# Editing a minibinder against an Actinomadura DUF1508 protein

The target is a DUF1508 domain-containing protein from Actinomadura.

Target sequence: MRFQIYRSSDAAFYWRMLSRNHRIVAIAAEGFASTEEVAEAAGAVRAHAATAVIDLTSVQGGEWTWTMRLDGRRVAVSAHAYGRRLEAQAAAQRFRTGARDAEVVDKVIQIGHGGGSLAAERSHAAGVRRDWTGRDWTREGTA

Starting binder: SEDDYEMSDRFFERFHRFFSAFLRARRRARRRARARGLGELLELLDDALFRQFFRKWRRMIRNNNGPDEEEEEEEEQ

Here is the predicted structure of the unmutated complex.
């Protein structure tokens, strides 16, 4: 498995976990203002995944998802819903054990149209407002 | 195959648009709860919000496969 850093149309940076078969298995539970911040977040998941808390969530229709918490904060979200609870649990366990040995790929890819994404990268140095950090939402002010 | 890989990225882009909208709504809901002094309920709120997100996302995926109309009502919370 490997962490891939990507930038989305909301101009925030995220990591996603790819399996050896190039399937997306997990995603960062929040976006980040810079490549440095998202790389550190992925590194924290890699370093602490073995002791992280896994939440299994039943969704309507009898499917299951997992999320991961570090110190009470959600840090990772499954990219798939599973037909059985044990399948979701096994997937979370594979992520937990595989994350420790996962490399963080330095190359940042663009997912979707990112015409404004370059501006968002520049804004990091100023204590940045990112779309996912509430750039559109922090127009309301921040707590 | 490359087609599978490309199709995963296109599907992932739609998922991520939906996910980022959810993250904005989650941030707002958590901020409101704190303003009302409900900080100790943030974990319960977060659990409910993620359950809602997965329910709606799963419905988007199943609608491509022709799920029953009953699922639409259940996703409108």
């Amino acid at each position: 498995m490997r962490f891939q850093i990507y930038r989305s149309s909301d101009a925030a940076f995220y990591w996603r976990m790819l399996s050896r078969n190039h399937r997306i298995v997990a995603i960062a539970a929040e976006g980040f203002a810079s490549t440095e911040e998202v790389a550190e977040a992925a590194g924290a998941v890699r370093a602490h995944a073995a002791t992280a808390v896994i939440d299994l969530t039943s969704v309507q229709g009898g499917e299951w998802t997992w999320t991961m918490r570090l110190d009470g904060r959600r840090v990772a979200v499954s990219a798939h819903a599973y037909g059985r609870r044990l399948e979701a649990q096994a997937a979370a366990q594979r992520f937990r054990t595989g994350a420790r040995d996962a490399e963080v790929v330095d190359k940042v890819i663009q997912i979707g149209h990112g015409g404004g994404s370059l501006a968002a990268e520049r804004s990091h140095a100023a204590g940045v407002r990112r779309d996912w950090t509430g750039r559109d939402w922090t127009r309301e002010g921040t707590a | 195959s490359e087609d599978d890989y490309e199709m995963s990225d296109r599907f992932f882009e739609r998922f991520h648009r939906f996910f980022s909208a959810f993250l904005r709504a989650r941030r707002r809901a958590r901020r409101r709860a704190r303003a009302r002094g409900l900080g100790e309920l943030l974990e319960l709120l977060d659990d409910a919000l993620f359950r809602q997100f997965f329910r709606k996302w799963r419905r988007m995926i199943r609608n491509n496969n022709g799920p029953d109309e009953e699922e639409e009502e259940e996703e409108e919370q």

All structures and outcomes here come from computation, with nothing measured by experiment.

## Binder helix 2 and its neighbours

Round 1. How does the N65P and E75R variant fare against the starting design, our first reference?

Prediction: it fares better and becomes the reference. Neither the loop position 65 nor position 75 in helix 3 holds a steady target contact, before or after. The binder's pose shifts, but the contacts don't explain the gain.

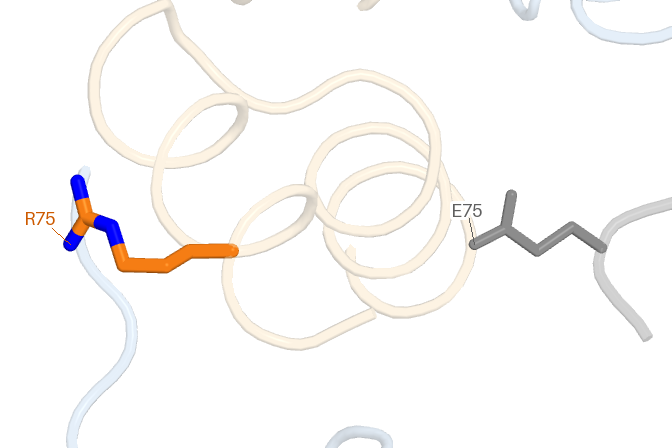
E75R, with the old binder laid onto the new pose and no target residue close enough to draw; close-ups show old side chains gray, new ones orange and target residues blue. Throughout, dashed lines are the polar contacts of just the one model drawn; the discussion ignores those that don't recur across predictions.

Round 2. Briefly, what do S20I and F54W do to binding?

Prediction: they improve it, and both carry forward. In helix 1, serine only grazed target D10 and Y14, whereas isoleucine rests against D10. In helix 2, tryptophan keeps phenylalanine's contacts with target V59 and T65, trading T67 and V77 for A79, H80 and A81. As the pose adjusts, binder F12 reaches target I111 and binder E43 forms a salt bridge with target R74. Larger hydrophobic side chains plausibly bury more surface, though neither edit can claim the credit alone.

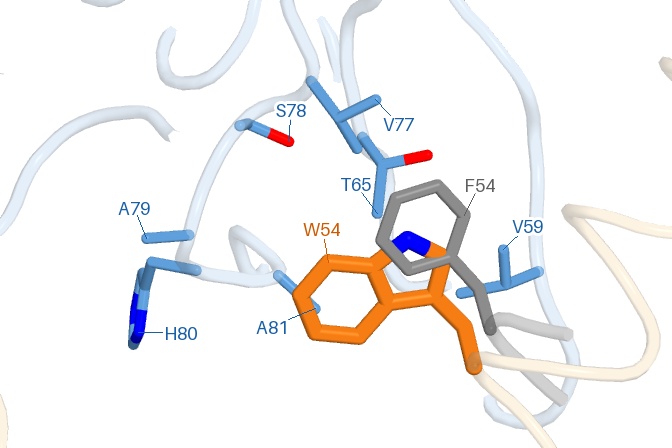
F54W with target V59, T65 and V77 through A81.

Round 3. What is the binding outcome of R51S and K56W?

Prediction: impaired binding, so the reference stays. In helix 2, the long arginine lay against target T57, while serine only brushes T57 and S58. Position 56 finds no steady partner either way, and binder E43 loses its bridge. The lost packing is a plausible cause, but the tryptophan could contribute.

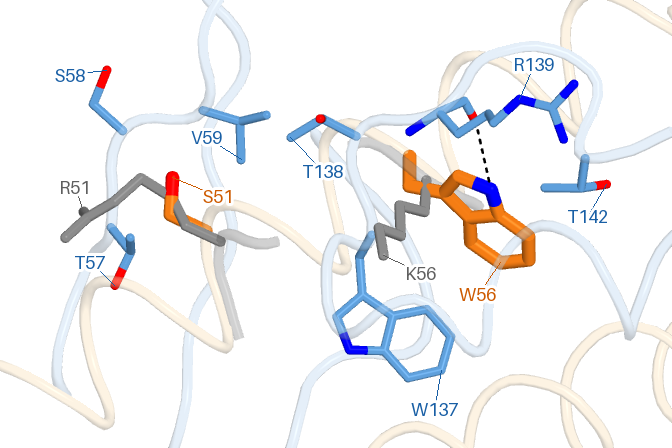
R51S and K56W with target T57, S58, V59 and W137.

## Around target W132 and R74

Round 4. How does the F18Y and E73Q variant compare with the reference?

Prediction: about equally, so neither is kept. These positions, in helices 1 and 3, have no lasting target contact in either form. Binder A21 picks up target W137, and the E43 bridge again disappears, suggesting it is dispensable.

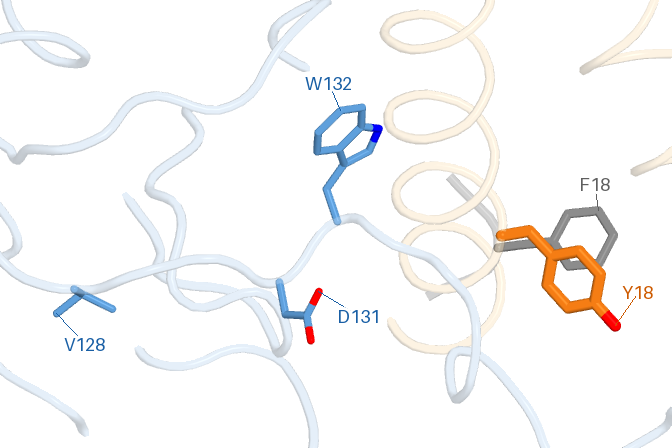
F18Y with target V128, D131 and W132.

Round 5. Do K56A and D68Q affect binding?

Prediction: no real effect, and the reference stands. Alanine just skims target W132, where lysine had no steady partner, and position 68 in helix 3 stays unengaged. The E43 bridge goes here too, at no apparent cost.

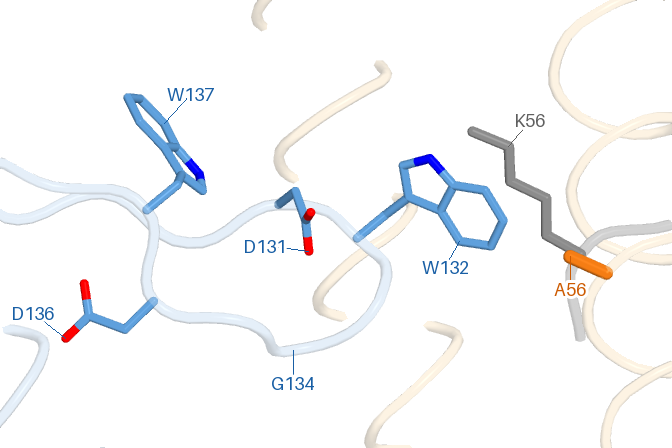
K56A with target D131, W132 and W137.

Round 6. What outcome follows from F22Y and L44E?

Prediction: improved binding, making this the new reference. Phenylalanine at 22 in helix 1 had no steady contact, but tyrosine adds a hydroxyl and hydrogen-bonds to target R74. Position 44 in helix 2 remains unengaged. The pose shifts: binder F15 moves from target I27 to A79, binder F19 gains target V77, binder F50 gains target T67, and the E43 bridge is lost. The hydrogen bond is an appealing explanation, though L44E may also matter.

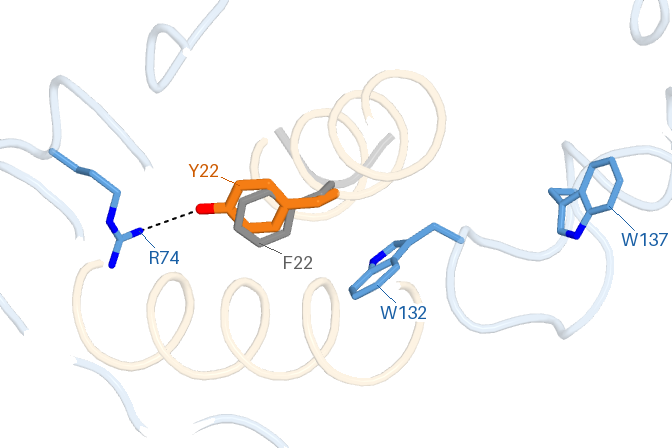
F22Y with target R74, W132 and W137.

## The start of helix 1 and outlying positions

Round 7. How does the binder fare with S8E and R32A?

Prediction: about equally, and both are set aside. Both lie in helix 1. Glutamate reaches farther than serine, yet only grazes target H22 and R23, while position 32 has no partner before or after. Binder Y5 settles against target H22 without evident benefit.

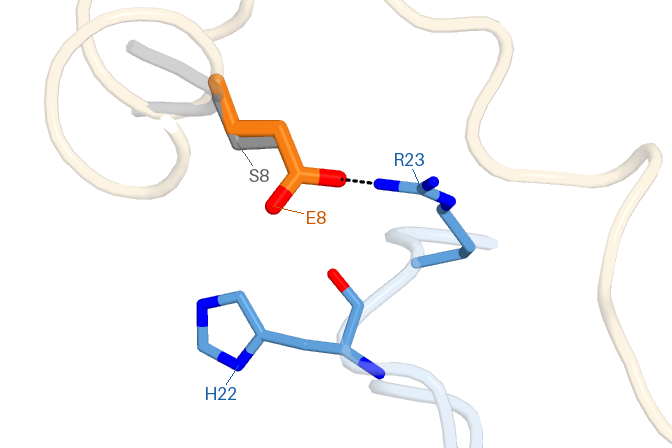
S8E with target H22 and R23, the old binder laid onto the new pose.

Round 8. Briefly, what do D9E and E76L mean for binding?

Prediction: little change, so the reference holds. Glutamate preserves aspartate's salt bridge to target R16, which seems to accept either length of acid. In helix 3, leucine gains a contact with target Y82, and binder E43 pairs with target R69, with no net advantage.

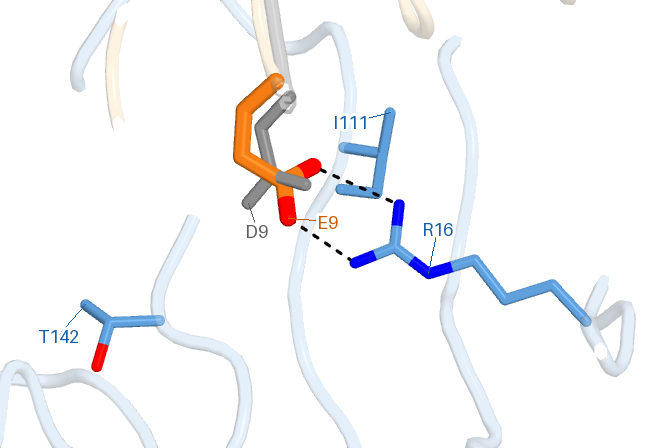
D9E with target R16, I111 and T142.

Round 9. What is the outcome of S8E and M60F?

Prediction: essentially unchanged binding, and neither is adopted. This time the glutamate leans on target I24, which serine did not. Position 60 in helix 2 engages the target as neither methionine nor phenylalanine.

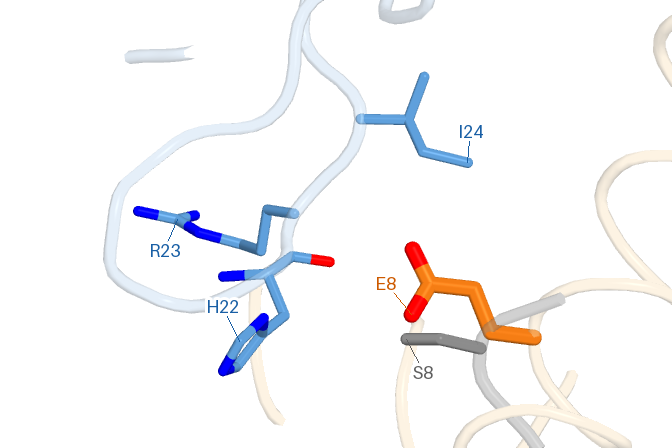
S8E with target H22, R23 and I24.

Round 10. How does the A48E and E76L variant measure up?

Prediction: it fares about equally, and we keep the reference. Neither position 48 in helix 2 nor position 76 makes a steady contact. The leucine's earlier meeting with target Y82 does not recur, so it looks incidental.

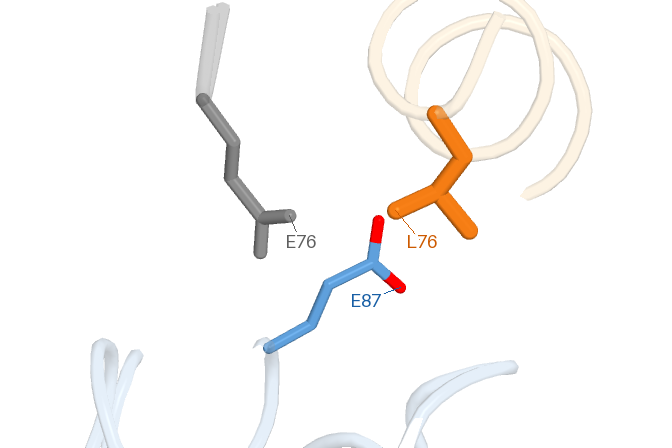
E76L with target E87, the old binder laid onto the new pose.

## The flank beside target W132 and T133

Round 11. What do Y22W and K56D do to binding?

Prediction: they impair it and are dropped. Tryptophan lies against target W132 but gives up tyrosine's hydrogen bond to target R74. Aspartate newly touches target T133, and binder R58 hydrogen-bonds to the backbone of target Q60. Together with round 6, this suggests the tyrosine hydroxyl is valuable, although K56D could share the blame.

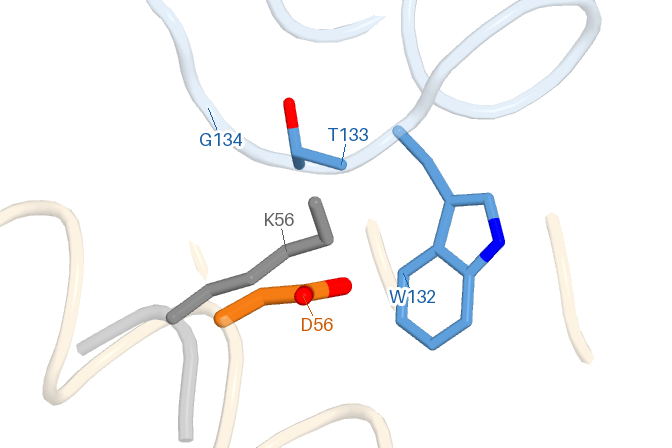
K56D with target W132, T133 and G134.

Round 12. What outcome do R32A and Q52A give?

Prediction: about the same binding, so the reference remains. Trimming these side chains in helices 1 and 2 removes no steady contact. Binder R58 again finds the backbone of target Q60, without a clear payoff.

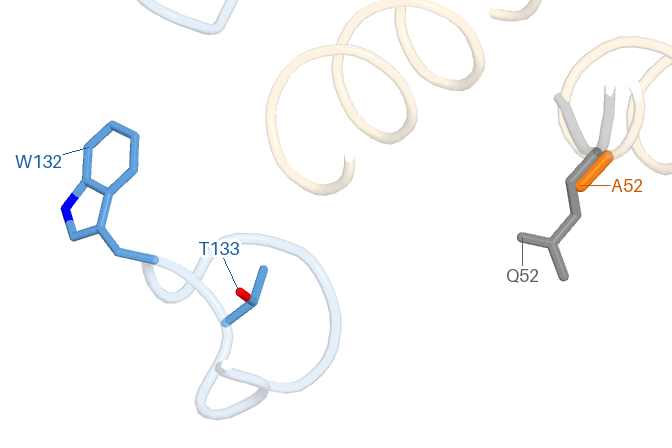
Q52A with target W132 and T133.

## The face of helix 1 and the periphery

Round 13. How does the F12E and A21M variant fare?

Prediction: far worse, and it is discarded. In the reference, binder F12 nestles among target Y6, R16, I24, I27 and I111, while A21 has no steady partner. The variant cannot be placed reliably on the target, so its contacts are unknown. Losing the ring and putting a charge in this largely hydrophobic patch is the likely problem, though A21M is not tested alone.

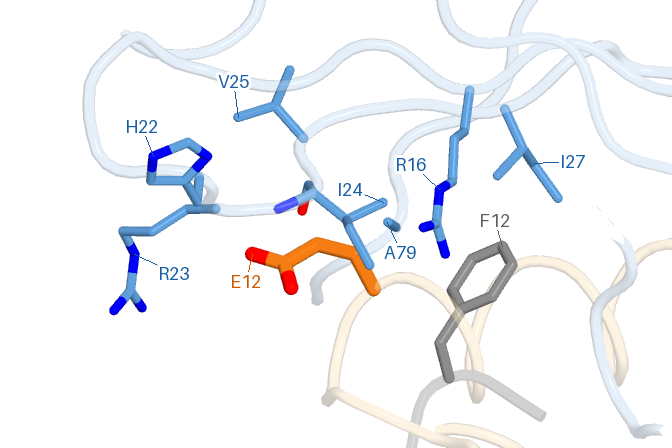
F12E with target R16, I24 and I27, the variant laid onto the earlier design's pose.

Round 14. Briefly, do S8E and E76L together alter binding?

Prediction: no real effect, and the reference is retained. Glutamate again meets target I24, leucine finds no partner, and binder E13 slips off target I111. No pairing with S8E has shown a benefit.

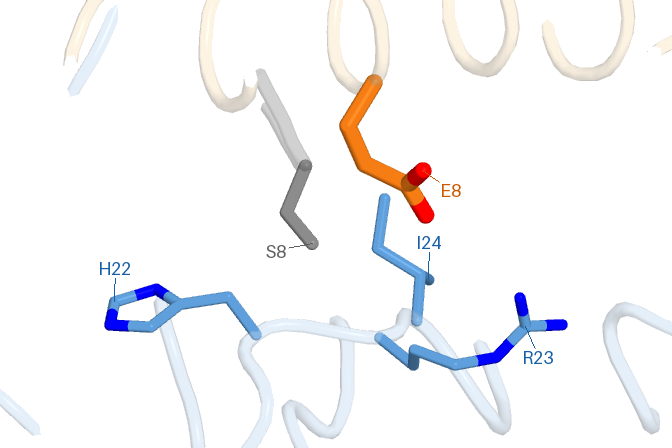
S8E beside target H22, R23 and I24.

Round 15. What is the binding outcome of A48E and Q52A?

Prediction: much the same binding, so neither carries forward. Both helix 2 positions lack steady target contacts before and after, which probably explains their tolerance.

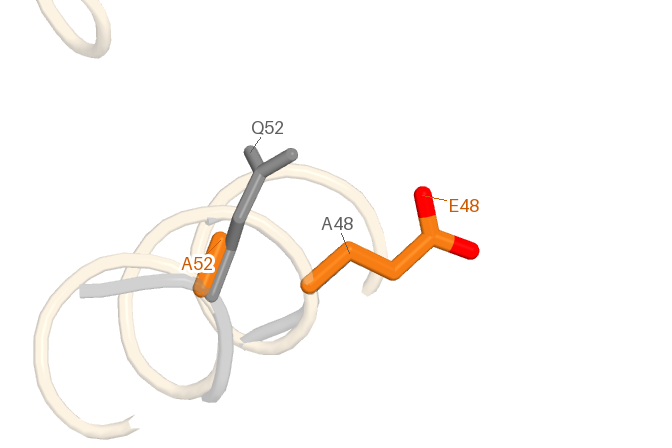
A48E and Q52A, the old binder laid onto the new pose, with no target residue near enough to draw.

Round 16. How does the D9Y and F12V variant compare?

Prediction: it fares far worse, leaving the reference in place. No trustworthy pose emerges. Tyrosine cannot reproduce aspartate's salt bridge with target R16, and valine, though hydrophobic, is probably too small to fill phenylalanine's patch. Either could be responsible, but both variants lacking F12 do very badly.

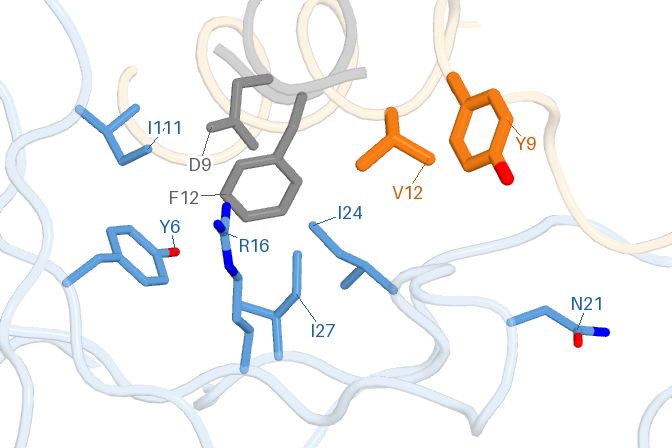
D9Y and F12V with target Y6, R16, I24, I27 and I111.

Round 17. What do R75E and E76A do to binding?

Prediction: little or nothing, so the reference stays. Restoring glutamate at 75 removes a positive charge close to target R23 but forms no steady contact, and position 76 remains unengaged. This hints that round 1 owed more to N65P, although the rest of the binder has since changed.

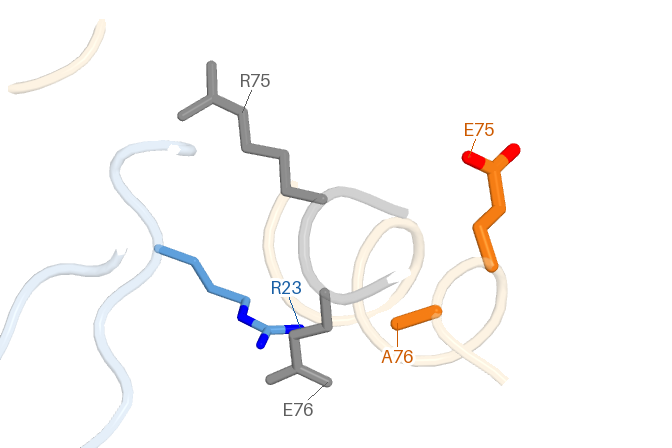
R75E and E76A with target R23, the old binder laid onto the new pose.

## The whole interface

The best design is the round 6 reference, carrying S20I, F22Y, L44E, F54W, N65P and E75R. It is predicted to bind far better than the start, with a confidently modelled interface.

Final binder: SEDDYEMSDRFFERFHRFFIAYLRARRRARRRARARGLGELLEELDDALFRQFWRKWRRMIRNNPGPDEEEEEEREQ

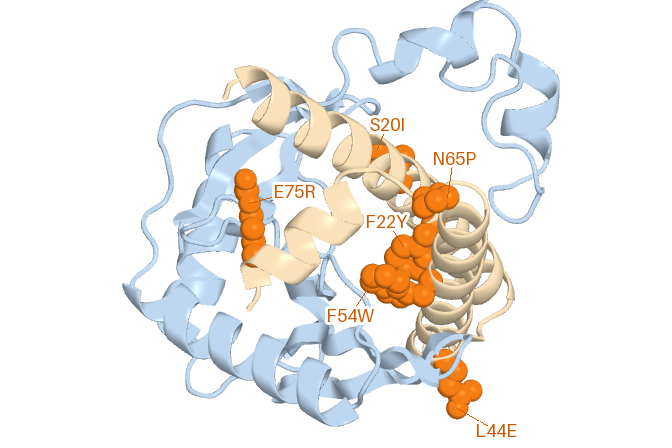
The final complex, with the target pale blue, the binder pale orange and side chains that differ from the start as orange spheres.

The predictions favor a large aromatic at binder position 12, against target Y6, I24, I27 and I111, with an acid at 9 to meet target R16. Further along helix 1, the design keeps H16, hydrogen-bonded to target Y6 and S8, and hydrophobic F15, F19 and L23, though none of these was varied. Isoleucine at 20 and tyrosine at 22 belong to favored pairs, the tyrosine offering its hydroxyl to target R74.

On helix 2, the unvaried D46, D47 and F50 also gather around target R74, and R58 pairs with target E63. The predictions favor tryptophan at 54, spanning target V59 to A81, and a long side chain at 51 against target T57. Proline at loop position 65 is worth retaining, though its role is unexplained.

They argue against a small or charged residue at 12, and more tentatively against tyrosine at 9, tryptophan at 22, serine at 51, and tryptophan or aspartate at 56. Since edits came in pairs, each individual preference remains an inference.